# Nanobody variants against a bacterial 4'-phosphopantetheinyl transferase

The target is a bacterial 4'-phosphopantetheinyl transferase, an enzyme that activates carrier proteins with a group taken from coenzyme A. Its site combines a largely basic stretch dotted with aromatic residues, several polar strand residues, and a mostly helical hydrophobic patch.

Target sequence: MQLQIDPQQVHLWHLYVPEQDDAACEEATMALMTPEERAKHGRFHFARDRRRYLMTRGLIRTLLSRYAPIAPRDWEFESNAYGRPAIANALPQARRLRFNISHSASLMVAALTVEREVGVDVEHTARNAPLEIAEHFFSAKEARALGQLPAGLQPARFWDLWTLKESYIKARGMGLSIPLDRFSFGLDEGGGTAIAFGHDLADDAPQRWRFWRMQPDDAHAVALCIERKTAEDVQIACFKATPLLASVEEFQGTVTRQSPGS

Starting nanobody: EVQLVESGGGLVQPGGSLTLSCAASGSSFYFYKMAWYRQAPGKKRELVAGIDKIEIADYMDSVKGRFTISRDNAKNSVYLQMNSLRAEDTAVYYCAATFDEFTSSDDHYEYWGQGTLVTVSS

This is the structural model for those sequences.
Amino acid sequence: MQLQIDPQQVHLWHLYVPEQDDAACEEATMALMTPEERAKHGRFHFARDRRRYLMTRGLIRTLLSRYAPIAPRDWEFESNAYGRPAIANALPQARRLRFNISHSASLMVAALTVEREVGVDVEHTARNAPLEIAEHFFSAKEARALGQLPAGLQPARFWDLWTLKESYIKARGMGLSIPLDRFSFGLDEGGGTAIAFGHDLADDAPQRWRFWRMQPDDAHAVALCIERKTAEDVQIACFKATPLLASVEEFQGTVTRQSPGS
Amino acid sequence: EVQLVESGGGLVQPGGSLTLSCAASGSSFYFYKMAWYRQAPGKKRELVAGIDKIEIADYMDSVKGRFTISRDNAKNSVYLQMNSLRAEDTAVYYCAATFDEFTSSDDHYEYWGQGTLVTVSS
């Protein structure tokens, strides 16, 4: 079944990866990969890494085929200088698509949109938050605000900042060339957030970007960053799926924080 | 980019223990997947253990249960605790790093240290 996506929509897909291997599912997914991708799969030394690569390629190839009449195996990709993938197929319906994908523990998240920059980050939050990351790598403003909270509230604040910052980095598509301390997120108690840029990043602007922090389950935090292109706000449609999109369900996402809509 | 410097190698008796350290330079350490490799004289370099940015560790069967990889992001360091050492563990041990990119990169290691020698001998 082919899905429609409007220029003001983002489709946010959630794939829960089973812990147990499924040889039939793995074989079917391998059949969707190019010879080059199969070779890359074989170069991973650890089974966990091979499985992650396999599931990631399977998800994106099957998912993109729901939005354009291209078979999963026939999708073509190219990378920018920083390794960010983009669709290389000539068909206009395919070339207009933008995507970003993130994985943490059992959850894979893919964001799809049309001709906008998009970044997504998912983190498994049921483990110890690495609070030292904030002290060493976040802006001084963010680290101070985090440190002023009671200790029991610091992990949740860390994950909010971390996921939002990662979503922005991914939307920019420049990898590690944007230091985390050169921009800041303000977080208010009402669930608002806003990005602010240091002087070093004066060529970007907070109004260029729209942010959401979402909670798809008790164990994962998701952040979404999307480029505004017009004055109209962006609609998010959330989906959950099983491998190979064998089942698909639309659901109402839980938004815990967001930036202003317009 | 990252630079890696190993330390902690030396001579140890069979059954003994040794801890290797790898100091990484740069503010980007947290983003890297890290690994230890080893190369015995006359043999090809082989993977020993890996650890990702969220500290999930994997081990090759030859060292599972005897070696422990860990990382300290605040100190930009990776460690390999080696216990119950055997003569066949004798090798130059190398620290390696790579980005954990989903769709556009290989999971092979781009950055390497100079190595530290571990000798297990009575």

Every structure and binding outcome here comes from prediction, and none from measurement. Numbering is sequential along each chain rather than by an antibody scheme. Each design modifies the baseline, the best sequence so far.

## 1. D52N and D58S

In the binder's CDR2, Asp52 has no stable partner, while Asp58 rests on target Phe46 and forms a salt bridge with Arg48, close to the like-charged Asp49. Adding D52N and D58S should, by prediction, make binding weaker.

The variant cannot be placed reliably. Losing negative charge near target Arg48 is a plausible cause, though neither mutation is isolated. Both are dropped.

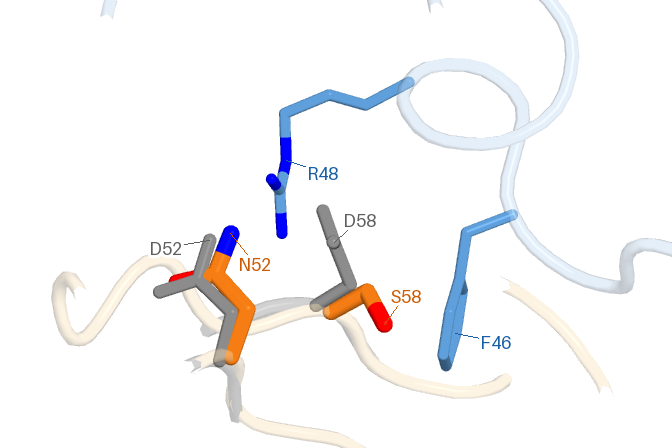
D52N and D58S overlaid on the earlier pose near target Phe46 and Arg48, with old side chains gray, new ones orange and target residues blue. Dashes in these pictures mark polar contacts in a single prediction; the text counts only contacts that most of the models share.

## 2. D100N and S104E

In CDR3, Asp100 forms a salt bridge with target Arg52, and Ser104 grazes target Lys40 and Gly83. Introduce D100N and S104E and what you get is no real shift in predicted binding.

The pose moves, and Asn100 only brushes Arg52. Glu104 gains a salt bridge with target Arg57 and a backbone hydrogen bond to Lys40, so one ion pair may offset the other. The baseline stands.

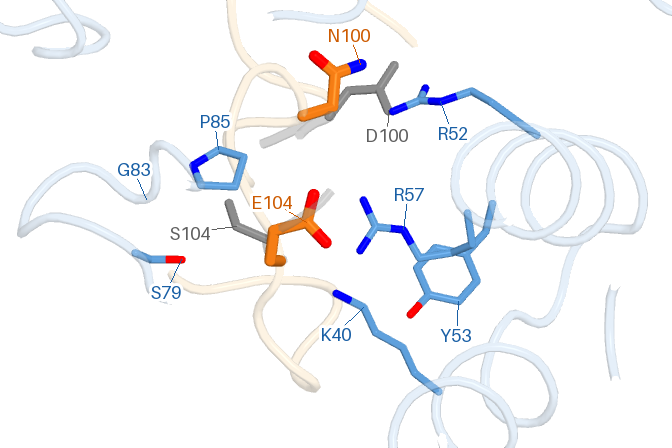
D100N and S104E, with target residues including Lys40, Arg52 and Arg57.

## 3. Y30R and D100P

Tyr30 in CDR1 lies against target Ile133 and Trp162, and binder Asp100 pairs with target Arg52. In the model, Y30R with D100P appears to impair binding.

No dependable pose emerges. Arginine may suit the hydrophobic patch poorly, while proline removes a charge and may distort CDR3. Neither is kept.

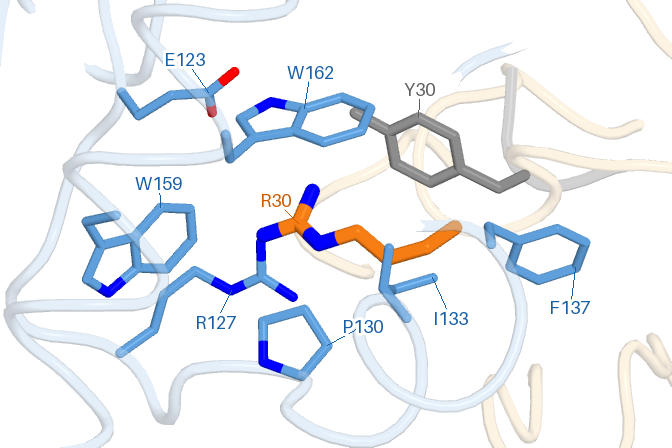
Y30R among target residues including Arg127, Ile133 and Trp162.

## 4. F99L and D100N

Phe99 in CDR3 touches target Leu176, and neighboring Asp100 pairs with target Arg52. Adding F99L and D100N should leave computed binding about the same.

Leu99 still reaches Leu176. Asn100 has no lasting contact, and binder Phe102 leaves target Thr56. The Arg52 salt bridge looks dispensable, unless the leucine masks its loss. The baseline is unchanged.

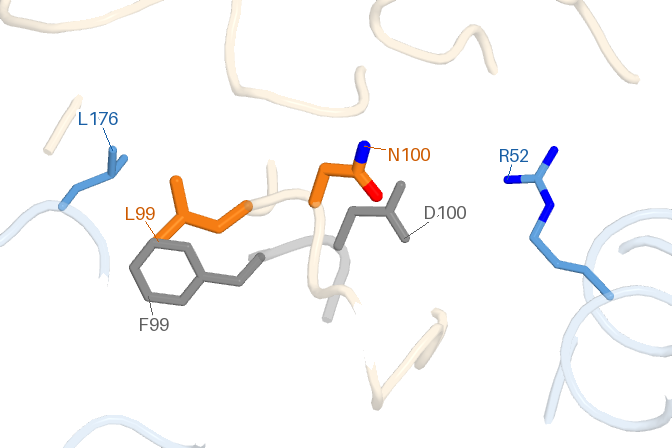
F99L and D100N with target Arg52 and Leu176.

## 5. F31Y and I54E

Phe31 in CDR1 sits on target Leu176 and Leu180, while Ile54 in CDR2 hardly reaches target Arg127. Introduce F31Y and I54E and the result is an improvement in predicted binding.

In a shifted pose, Tyr31 meets target Trp162 and Glu166. Glu54 lies against target Arg127 and hydrogen bonds to target Ser104 and the Ala105 backbone, despite the nearby Glu123. Binder Tyr30 gains hydrogen bonds to Glu123 and Arg127, and binder Lys53 pairs with Glu123. This polar network probably contributes, though the credit cannot be divided. Both mutations enter the baseline.

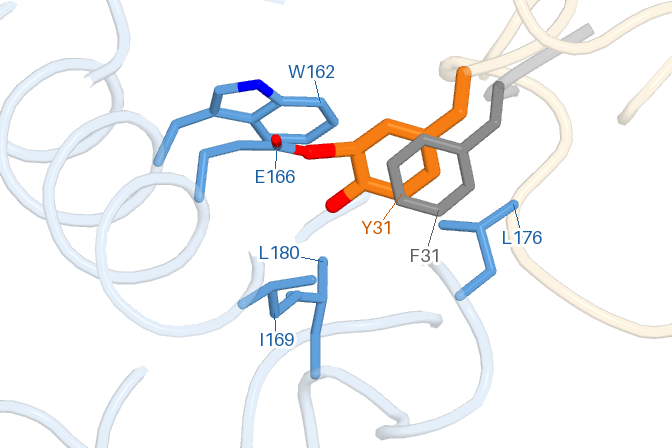
F31Y with target residues including Trp162, Glu166, Leu176 and Leu180.

## 6. Y32F

Tyr32 in CDR1 leans on target Leu176. Y32F, which removes its hydroxyl, appears to have little effect on modelled binding.

Phe32 holds no persistent contact, and binder Lys33 comes near the like-charged target Arg48. The contact from position 32 therefore seems to matter little. Tyr32 stays.

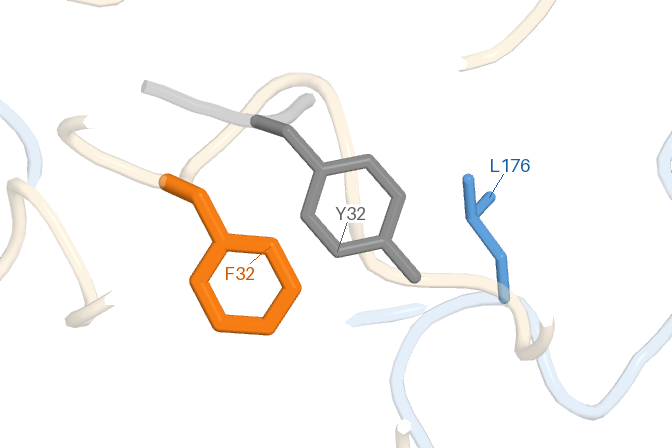
Y32F beside target Leu176.

## 7. D58W and D106Y

Binder Asp58 contacts target Phe46 and pairs with Arg48. Asp106 in CDR3 touches target Lys40 and forms a salt bridge with Arg43. Adding D58W and D106Y is expected to make binding much weaker.

There is no trustworthy pose to inspect. Bulky neutral rings replace acids facing a basic surface, which likely costs attraction and may cause crowding. Both mutations are dropped.

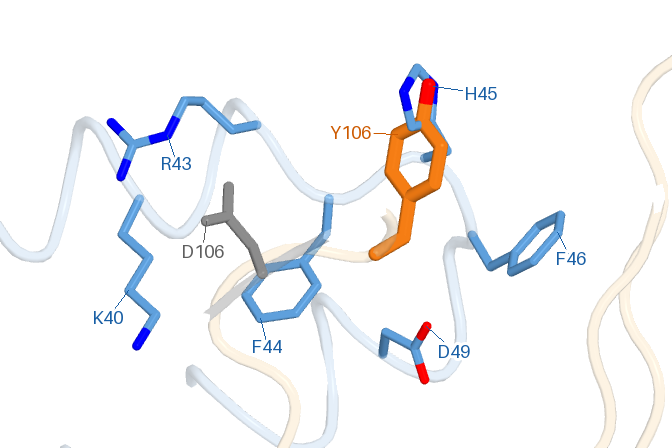
D106Y overlaid on the earlier pose, near target Lys40, Arg43 and Phe44.

## 8. S28T and T103P

Ser28 in CDR1 touches target Phe137. Thr103 in CDR3 rests on target Pro85 and hydrogen bonds to the Gly83 backbone. Introduce S28T and T103P and what you get is a large improvement in predicted binding.

The pose shifts, placing Thr28 on target Leu176 and Pro103 on target Thr56. Binder Tyr30 and Tyr31 reach target Pro130 and Phe137 respectively, and framework Asn73 hydrogen bonds to target Glu132. Binder Tyr30 and Lys53 give up their bonds to target Glu123.

Proline may stiffen CDR3 favorably, and threonine's extra methyl may improve packing, but their effects are not separated. Both join the baseline.

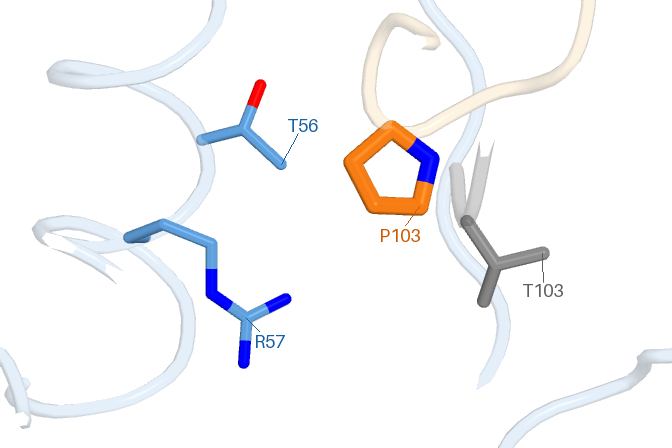
T103P near target Thr56 and Arg57, with the old binder overlaid on the new pose.

## 9. Y31R and D106G

Binder Tyr31 nestles among target Phe137, Trp162 and Leu176 and hydrogen bonds to Glu166. Binder Asp106 touches target Lys40 and Phe44 and pairs with Arg43. Y31R with D106G appears to impair computed binding.

Arg31 keeps Leu176, forms a salt bridge with Glu166 and bonds to the target Gly175 backbone, but loses the aromatic partners. Gly106 merely skims Phe44. The new ion pair apparently cannot repay the combined losses, and the baseline stands.

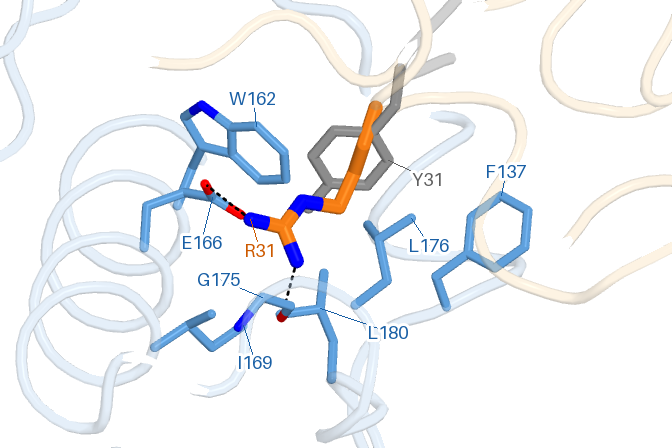
Y31R with target residues including Phe137, Trp162, Glu166 and Gly175.

## 10. Y31I and D107A

Binder Tyr31 spans the target's hydrophobic patch and Glu166. Asp107 in CDR3 contacts target Phe44 and bonds to the His45 backbone, near Asp49. Adding Y31I and D107A should make predicted binding weaker.

Ile31 retains only Leu176, Ala107 has no stable partner, and binder Asp106 slips off target Lys40 and Phe44. Isoleucine lacks tyrosine's reach and hydroxyl, although the CDR3 losses could matter as much. Neither mutation is kept.

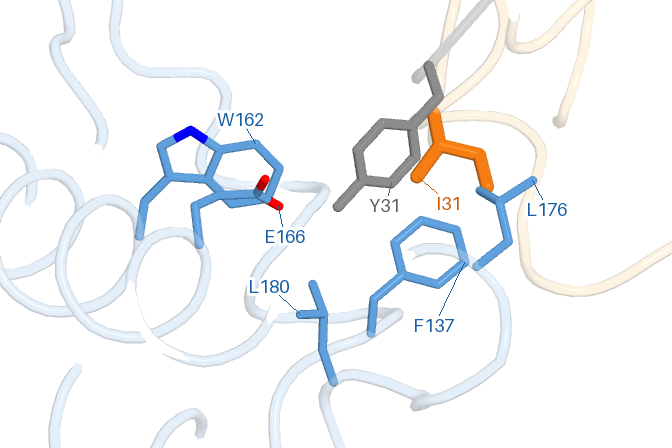
Y31I with target Phe137, Trp162, Glu166, Leu176 and Leu180.

## 11. F102Q

Phe102 in CDR3 fits against target Thr56, Ile101, Ser102, His103 and Met108. Introduce F102Q and you get essentially no shift in modelled binding.

Gln102 hydrogen bonds to target Ser102 and Lys170, so polar bonds seem able to stand in for ring packing here. The baseline keeps Phe102.

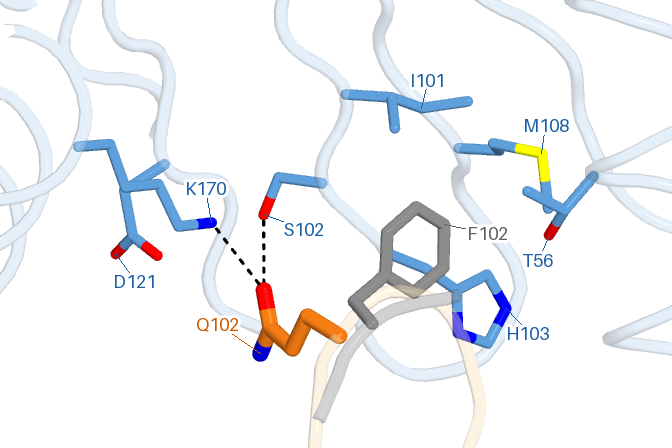
F102Q with target residues including Thr56, Ser102, His103 and Lys170.

## 12. F99L

Binder Phe99 still rests on target Leu176. F99L, now on its own, appears to improve predicted binding.

Leu99 keeps the same partner, so its own contacts do not explain the gain. Elsewhere, binder Ser27 reaches target His136, framework Met60 meets target His45, and binder Glu101 hydrogen bonds to target His103, while binder Phe102 and Pro103 lose some packing.

The smaller side chain may let the loops settle differently. In design 4, either D100N or the earlier background could have hidden that benefit. F99L enters the baseline.

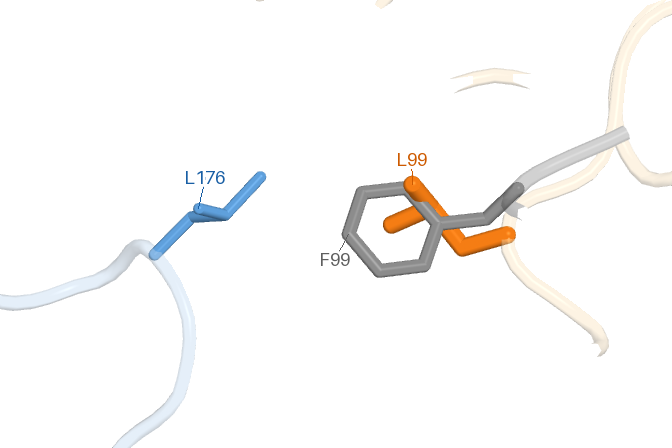
F99L beside target Leu176.

## 13. Y30D and F102M

Binder Tyr30 contacts target Pro130, Ile133, Phe137 and Trp162 and hydrogen bonds to Arg127. Binder Phe102 now lies among target Phe44, Arg52, Tyr53 and Thr56, with a backbone hydrogen bond to Lys40. Adding Y30D and F102M should make computed binding far weaker.

The pose moves, leaving Asp30 with only Ile133 and Met102 with only Thr56. Lost aromatic packing is the likely cause. Designs 3 and 11 suggest that position 30 is the more sensitive, without proving it. Both mutations are dropped.

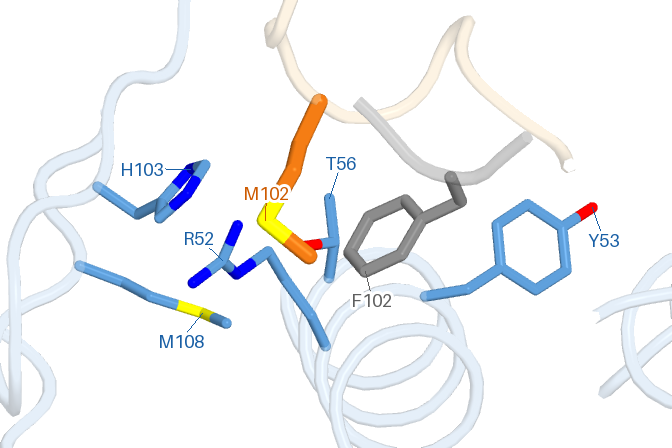
F102M near target Arg52, Tyr53 and Thr56, with the old binder overlaid on the new pose.

## 14. E101L

Glu101 in CDR3 touches and hydrogen bonds to target His103. Introduce E101L and what you get is a decline in predicted binding.

Leu101 finds no lasting partner. Binder Leu99 also loses target Leu176, and binder Phe102 loses target Lys40 and Phe44, suggesting that the glutamate helps position the loop. Glu101 stays.

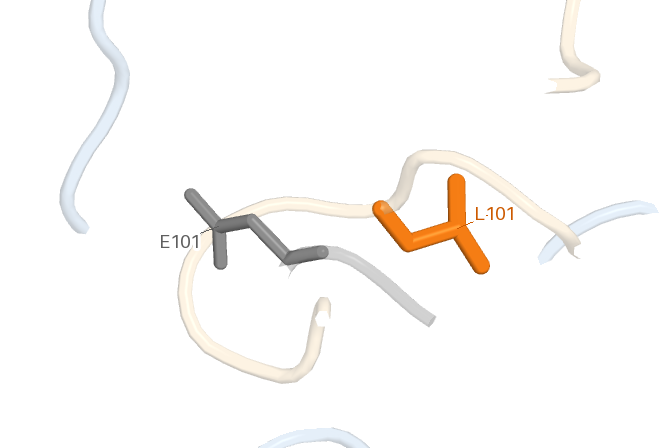
E101L, with the old binder overlaid on the new pose and no target residue close enough to draw.

## The best design and what the target favors

Design 12 ranks highest, with predicted binding far better than the start. It carries S28T, F31Y, I54E, F99L and T103P.

Final sequence: EVQLVESGGGLVQPGGSLTLSCAASGSTFYYYKMAWYRQAPGKKRELVAGIDKEEIADYMDSVKGRFTISRDNAKNSVYLQMNSLRAEDTAVYYCAATLDEFPSSDDHYEYWGQGTLVTVSS

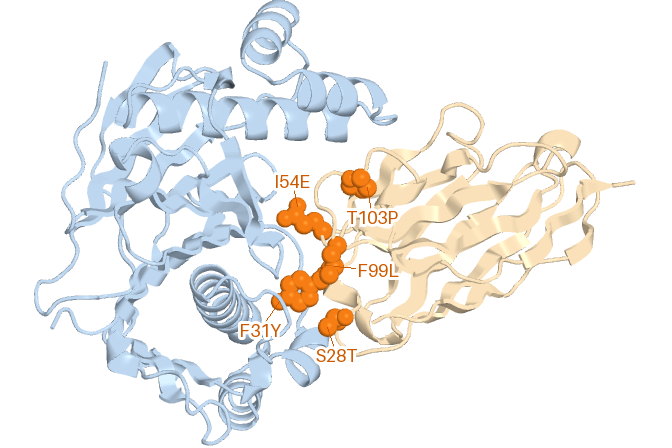
The final complex, with the target pale blue, the binder pale orange and side chains that differ from the start as orange spheres.

The predictions favor tyrosines at binder positions 30 and 31, whose rings cover the target patch around Phe137 and Trp162 while they hydrogen bond to Arg127 and Glu166. Beside target Leu176, they favor the moderately sized Leu99 and Thr28, the latter tested only together with Pro103.

They also favor binder acids facing polar or basic partners: Asp52 and Asp58 at target Arg48, Glu54 at target Ser104, and Glu101 at target His103. Binder Lys33 complements target Asp49, and framework Leu47 and Met60 cover target His45 and Phe46.

Binder position 32 tolerates phenylalanine and 102 tolerates glutamine in the backgrounds tried. The predictions disfavor leucine at 101 and, on the evidence of paired mutations only, charged residues at 30, arginine or isoleucine at 31, and removal of the acids at 58 and 106.